# Fitting a nanobody to MreB

The surface that this nanobody covers on its target, the rod shape-determining protein MreB from Gammaproteobacteria, consisted mainly of a helix bearing charged residues and leucines, and the exposed edge of a neighbouring strand. All structures and outcomes here are computational predictions, untested by experiment.

Target sequence: MFNQHVLYVTINKDHITIDNFDANKQEVITGAFSNARLAIAHFQTCEAQLKEAISRVQSKSLLQSLTLVMHQQVLNDGGLCEIEERILLELGLGAGASKVFIWQGEPLTSELIKQKIYEKGQS

Starting nanobody: EVQLVESGGGLVQPGGSLRLSCTASGMVRNIKLMGWYRQAPGNQRELAATILDYLIPFYADSVKGRFTISRDKNTVYLQMNSLKPEDTAVYYCHLLLRITRYEFEAYWGQGTQVTVSS

Folding the sequences together gives this model.
């Protein structure tokens, strides 16, 4: 009945991608929001850019709740710490998500998103 | 069904104080975060303060030292002191529930107006 509207968000140094695989659309954010220690060092700047990028990639014609799958791909040796996890959750909330998943591991493909592999949390 | 009921907003002079409260009711389990975002006219909603399930607060730089967040079970409070005109905004309670180790679900209140003006 209701289709989930899932966007896949990858976070790299000063570089974020947002994929809408269902619509075959992608947005890219670049900016000075990372530093040597943190993938997200400038929260408000990153949040504002992410919200705008989501508005450009999101499927506007569907009555669906927004789900974000957050995948930090850098500065993650040993897994994400509690502060990094918190920052990803706050970014997702601020960007308008009603549901947020934290994903760690290999990049997710369109097929893996359809299979909801992100519910497992890691590869 | 989860409901957030906010109270405590209003009109106050610069330098004054207000205390916001928000209570989560319904199917509320495994609270990860509770807190407050705010939205001034013409602006995007922005974080003001949050508090983790371990009672660790996090504040936006613009409110540090003036606002204090606290939580008692399913109720979160925001004590706002030394209020400035730039604090004028609709303040939204938010709640983040942990559904699984990696899945989180967000809820928002309807908002309460805070106006700082002479």
């Amino acid at each position: 009945m209701f289709n989930q509207h899932v966007l896949y968000v990858t976070i790299n140094k000063d570089h974020i991608t947002i994929d809408n695989f269902d619509a075959n659309k992608q947005e890219v954010i670049t900016g000075a929001f990372s530093n040597a220690r943190l993938a997200i060092a400038h929260f408000q700047t990153c949040e504002a850019q992410l919200k705008e990028a989501i508005s450009r990639v999101q499927s506007k014609s569907l009555l669906q709740s927004l789900t974000l799958v957050m995948h930090q791909q850098v500065l993650n040796d040993g897994g994400l710490c509690e502060i990094e996890e918190r920052i990803l959750l706050e970014l997702g909330l601020g960007a308008g998500a009603s549901k947020v998943f934290i994903w760690q591991g290999e990049p997710l493909t369109s097929e893996l998103i359809k299979q909801k592999i992100y519910e497992k949390g890691q590869s | 069904e989860v409901q957030l009921v906010e109270s405590g907003g209003g009109l106050v002079q610069p330098g004054g104080s207000l205390r916001l409260s928000c209570t989560a009711s319904g199917m509320v389990r495994n609270i990860k975060l509770m807190g407050w975002y705010r939205q001034a006219p013409g602006n995007q909603r922005e974080l003001a303060a949050t508090i983790l399930d371990y009672l660790i607060p996090f504040y936006a730089d613009s409110v540090k030292g003036r606002f204090t967040i606290s939580r008692d079970k399913n109720t979160v409070y925001l004590q706002m002191n030394s209020l400035k005109p730039e604090d004028t905004a609709v303040y939204y309670c938010h709640l983040l529930l942990r559904i699984t180790r990696y899945e989180f679900e967000a809820y928002w209140g309807q908002g309460t107006q805070v106006t700082v003006s002479s």

Residues are numbered sequentially along each chain, without an antibody numbering scheme. Each round made one mutation in the current lead, the best design so far, which was initially the starting nanobody.

## CDR3 along the target's strand

The first round tried Ala106Leu. The binder's Ala106 lay against the target's Ser98, and their backbones shared a hydrogen bond. In this variant, the binder's predicted hold on the target was weaker. No reliable binding mode emerged, perhaps because leucine was too bulky for a spot where the backbones met.

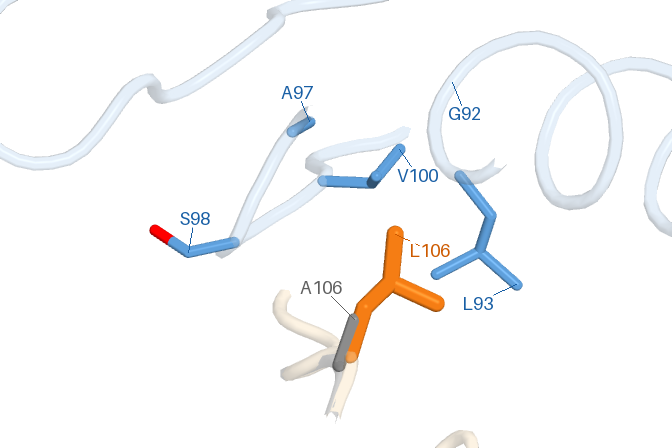
Ala106Leu overlaid on the earlier pose near target Leu93, Ala97 and Ser98, with the old side chain gray, the new one orange and target residues blue. The close-ups each come from a single predicted structure, whose polar contacts are dashed; the text counts only contacts that most of the models share.

Phe104Asn replaced a ring that rested on the target's Leu89 and Ile102, at a position backbone-bonded to target Val100. Predicted binding fell relative to the current lead. The variant could not be placed with confidence; a small polar amide probably made a poor cover for these hydrophobic residues.

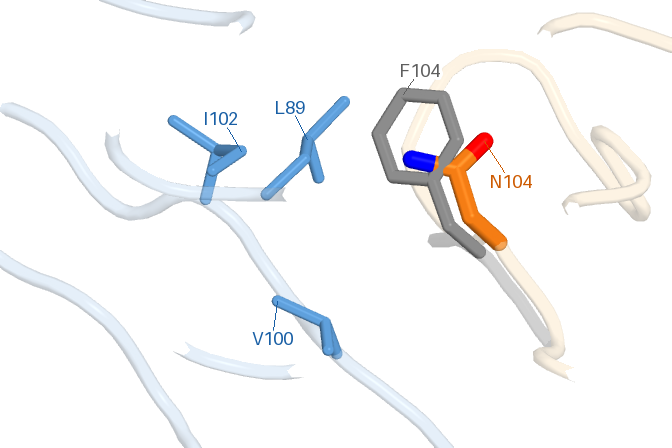
Phe104Asn overlaid on the earlier pose, with target Leu89, Val100 and Ile102.

Tyr102 formed a backbone hydrogen bond with the target's Ile102 and touched its Lys120 and Gly121. With Tyr102Pro, the binder ended up binding worse in the prediction, and its position became uncertain. Proline lacks an amide hydrogen and constrains the backbone, so it may have disrupted strand pairing as well as removing the ring's contacts.

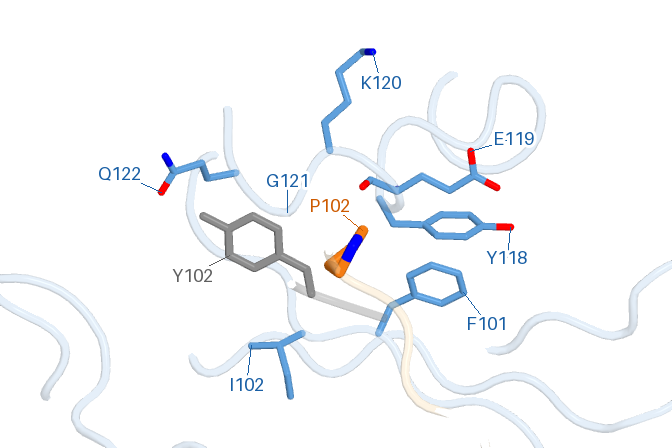
Tyr102Pro overlaid on the earlier pose, with target residues including Ile102, Lys120 and Gly121.

Arg101Ile changed a residue that only grazed the target's Glu85. The computed grip on the target weakened, and no dependable pose was found. Even a loosely placed positive charge may have helped near that acid.

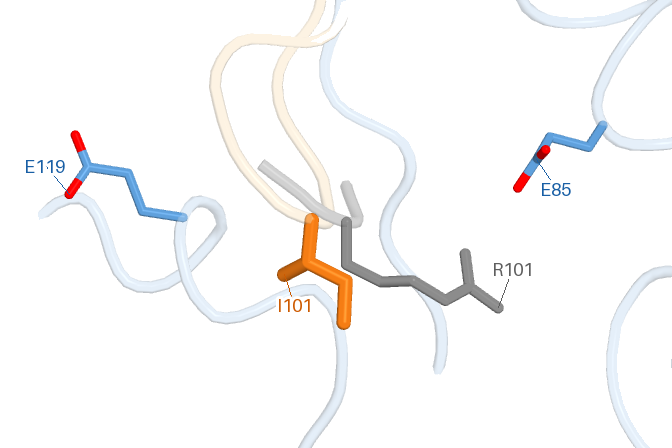
Arg101Ile overlaid on the earlier pose, with target Glu85 and Glu119.

Phe104Leu returned to the ring lying over target Leu89 and Ile102. Predicted binding was down against the current lead, with no trustworthy pose. Since both asparagine and leucine fell short, hydrophobicity alone seemed insufficient, and the ring's size or flat shape probably mattered.

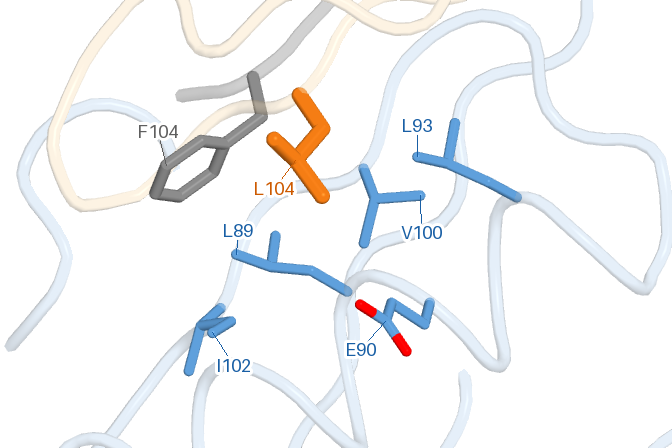
Phe104Leu, with target residues including Leu89, Val100 and Ile102.

## Around the target's leucines

In CDR1, Lys32Asn altered a lysine that formed a salt bridge with the target's Glu85 and leaned on its Leu89. The binder was predicted to bind worse, and its placement was unresolved. Short, neutral asparagine could presumably replace neither the charge nor the long carbon chain.

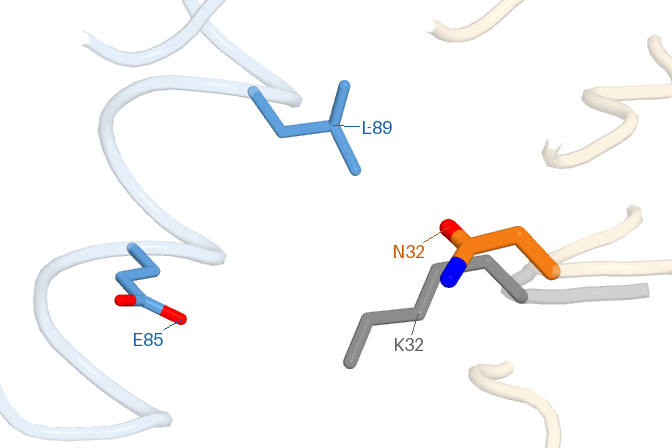
Lys32Asn, with target Glu85 and Leu89.

Ala106Pro revisited the binder's backbone partner for target Ser98. The modelled hold was weaker, again without a reliable pose. Proline cannot donate a backbone hydrogen bond; taken with leucine, this suggested that the site suited a small residue with an ordinary backbone.

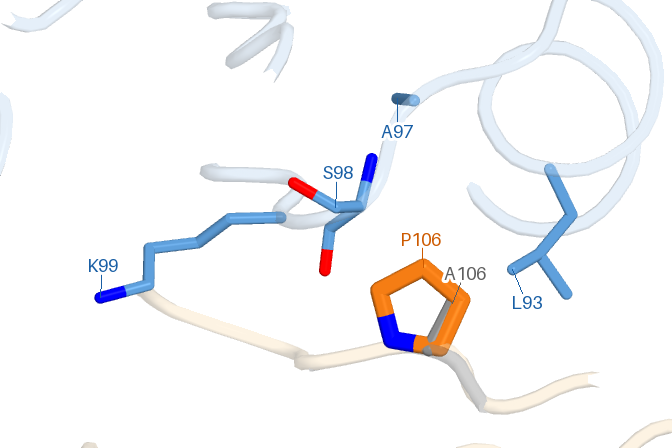
Ala106Pro overlaid on the earlier pose, with target Leu93, Ala97, Ser98 and Lys99.

Leu96Gln changed a CDR3 side chain nestled against the target's Leu89 and Leu93. Computed binding dropped below that of the current lead, and no convincing complex formed. Burying a polar amide between leucines was probably costly.

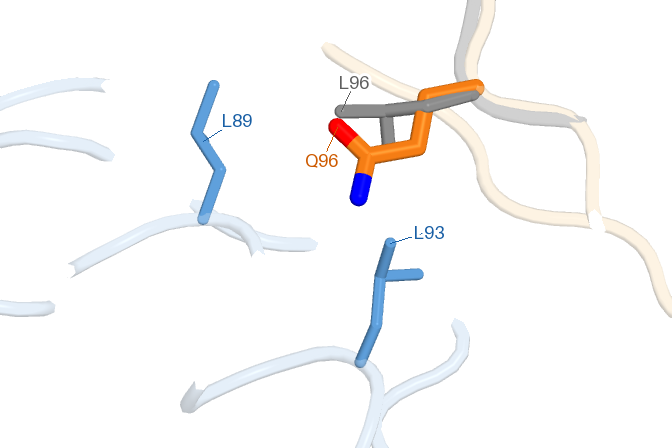
Leu96Gln overlaid on the earlier pose, with target Leu89 and Leu93.

## CDR2 beside the target's Arg86

The binder's Thr50 hydrogen-bonded to both Arg86 and Glu90 of the target. As for Thr50His, the binder came out worse in predicted binding, with no settled orientation. The larger imidazole may not have fitted where threonine's compact hydroxyl reached both partners.

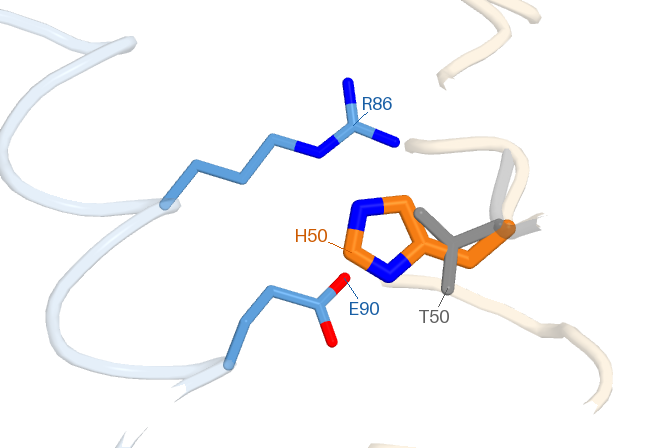
Thr50His overlaid on the earlier pose, with target Arg86 and Glu90.

Phe58Tyr added a hydroxyl to a ring that just brushed target Arg86. The expected hold on the target was weaker, and the pose was uncertain. So faint an original contact did not explain the result.

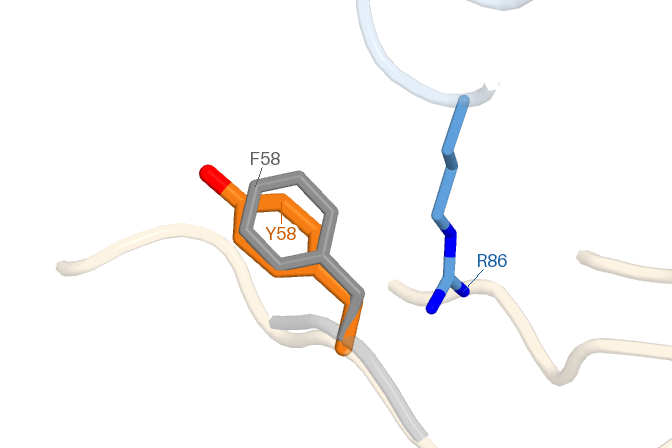
Phe58Tyr overlaid on the earlier pose, with target Arg86.

Pro57His changed the neighbouring residue, also in marginal contact with target Arg86. Predicted binding was about level with the current lead. His57 found no lasting partner, although the binder's Tyr37 gained a hydrogen bond to target Glu47 and a contact with Leu93. Position 57 seemed to contribute little directly, and the starting design remained the lead.

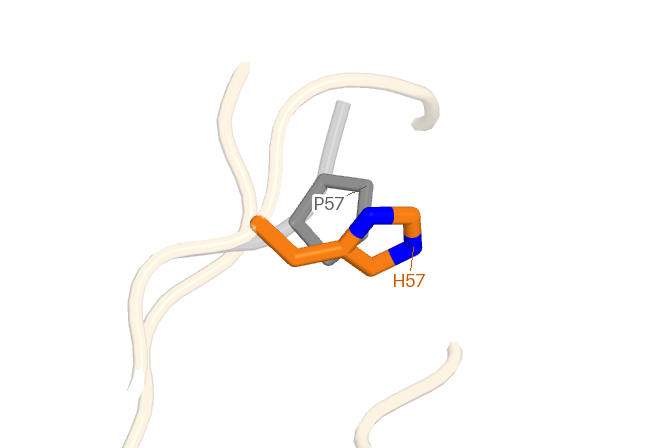
Pro57His, with no target residue close enough to be drawn.

## The rim of the interface

Arg101Lys exchanged one positive side chain for another at the position skimming target Glu85. The binder ended up with better predicted binding, and this variant became the current lead. Lys101 itself made no persistent contact. Elsewhere, binder Leu33 met target Arg86 and binder Phe58 met target Ile87, while Leu96 lost touch with target Leu93. The comparison with isoleucine suggested that positive charge suited the position, though lysine's advantage over arginine may have come indirectly, through a shifted fit.

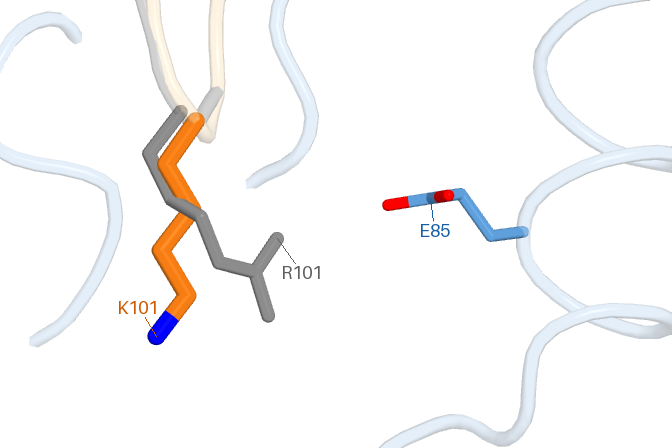
Arg101Lys, with target Glu85.

Arg29Lys made the same exchange in CDR1, where the arginine had no stable target contact. The binder's predicted hold was essentially unchanged. Lysine also stayed clear of the target, as might be expected for a similar residue outside the interface. Binder Leu52 picked up a contact with target Glu82, but the mutation was not kept.

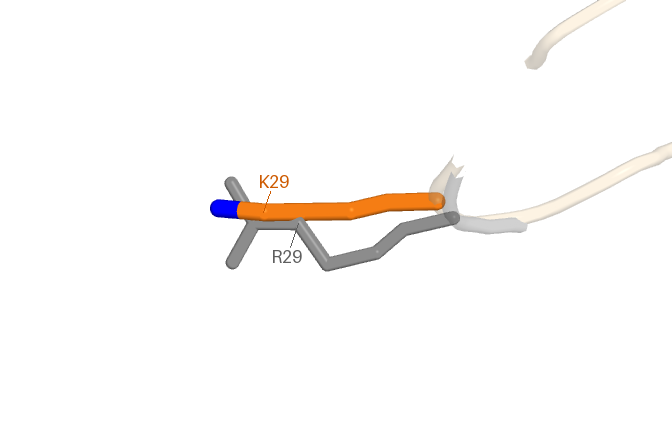
Arg29Lys, with no target residue close enough to be drawn.

## The charged stretch of the target's helix

Tyr54Lys replaced a CDR2 tyrosine that had touched target Glu82 in the starting design but had no consistent contact in the current lead. Predicted binding rose, and the mutation was carried forward alongside Arg101Lys. Lys54 made no steady contact either, so the contacts offered no explanation, although longer-range attraction to Glu82 was plausible.

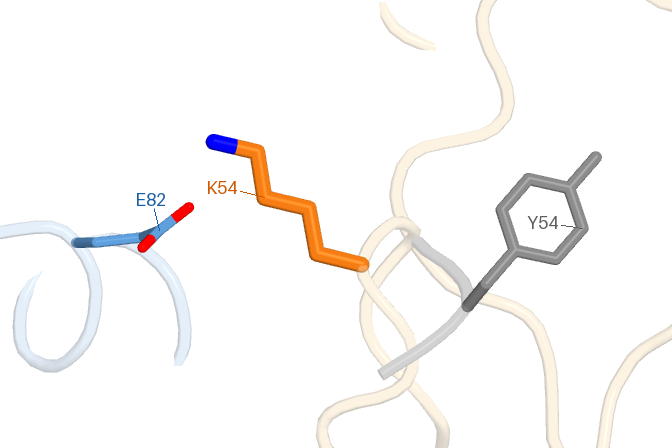
Tyr54Lys, with the earlier binder overlaid on the new pose beside target Glu82.

Lys32Val again replaced the lysine that paired with target Glu85 and lay across Leu89. The binder was predicted to bind far worse, and the current lead stayed. Val32 scarcely reached Leu89, and both its own position's salt bridge and one from binder Arg98 to Glu85 were gone. As with asparagine, the likely cause was the loss of length and charge.

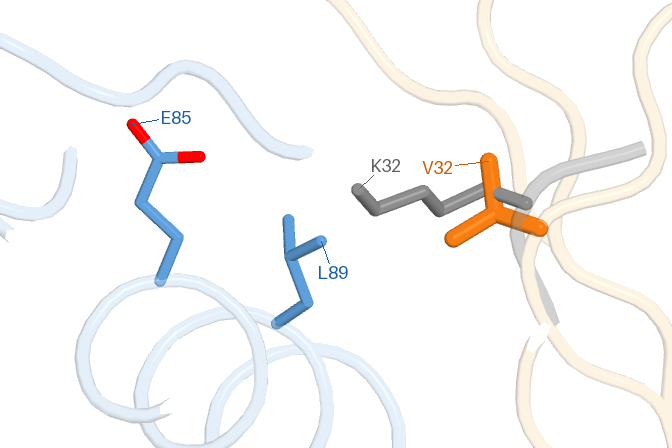
Lys32Val, with target Glu85 and Leu89.

Leu52Asp put an acid in place of a leucine resting against the target's Glu82 and Arg86. The modelled hold was far stronger, and this variant became the lead. Asp52 stayed against Arg86 and formed a salt bridge with it. Binder Lys54 now paired with target Glu82, binder Asp53 no longer sat close to that like charge, and binder Asp61 gained a backbone hydrogen bond to target Gln44. Binder Tyr37 lost its hydrogen bond to the target's Glu90 backbone, and binder Glu105 its salt bridge to target Lys99. Better charge matching around CDR2 probably outweighed those losses.

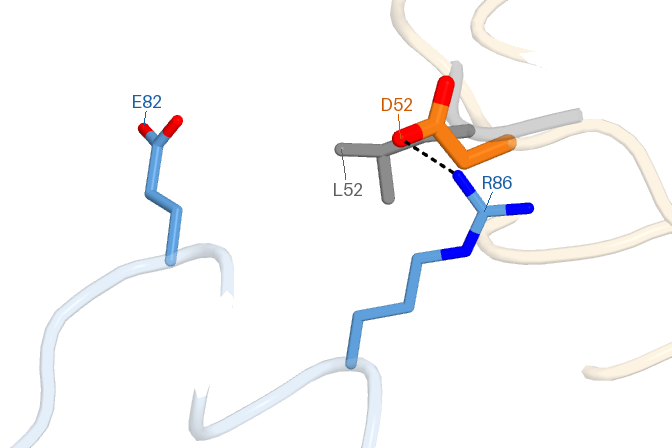
Leu52Asp, with target Glu82 and Arg86.

## What this surface wants

The best design carried Arg101Lys, Tyr54Lys and Leu52Asp. It was predicted to bind far better than the starting nanobody, with a confidently modelled interface.

Final nanobody: EVQLVESGGGLVQPGGSLRLSCTASGMVRNIKLMGWYRQAPGNQRELAATIDDKLIPFYADSVKGRFTISRDKNTVYLQMNSLKPEDTAVYYCHLLLRITKYEFEAYWGQGTQVTVSS

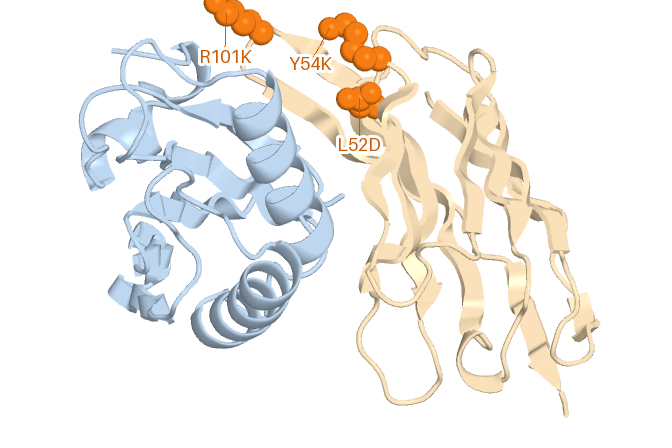
The final complex, with the target pale blue, the binder pale orange and the side chains that differ from the start as orange spheres.

The predictions favored matching the helix charge for charge: binder Asp52 against target Arg86, Lys54 near Glu82, and Lys32 and Arg98 against Glu85. Compact Thr50 suited the space between target Arg86 and Glu90, and lysine was the best residue tried at binder position 101.

Over the target's hydrophobic patch, they favored Leu96 against Leu89 and Leu93, and the aromatic Phe104 against Leu89, Val100 and Ile102. Along the strand, binder residues 102, 104 and 106 paired their backbones with target Ile102, Val100 and Ser98, with tyrosine preferred at 102 and small alanine at 106.

They argued against proline in that paired stretch, bulk at 50 or 106, polar amides at 96 or 104, leucine at 104, tyrosine at 58, isoleucine at 101, and short neutral side chains at 32. Binder positions 29 and 57 tolerated the mutations tried, without a predicted gain.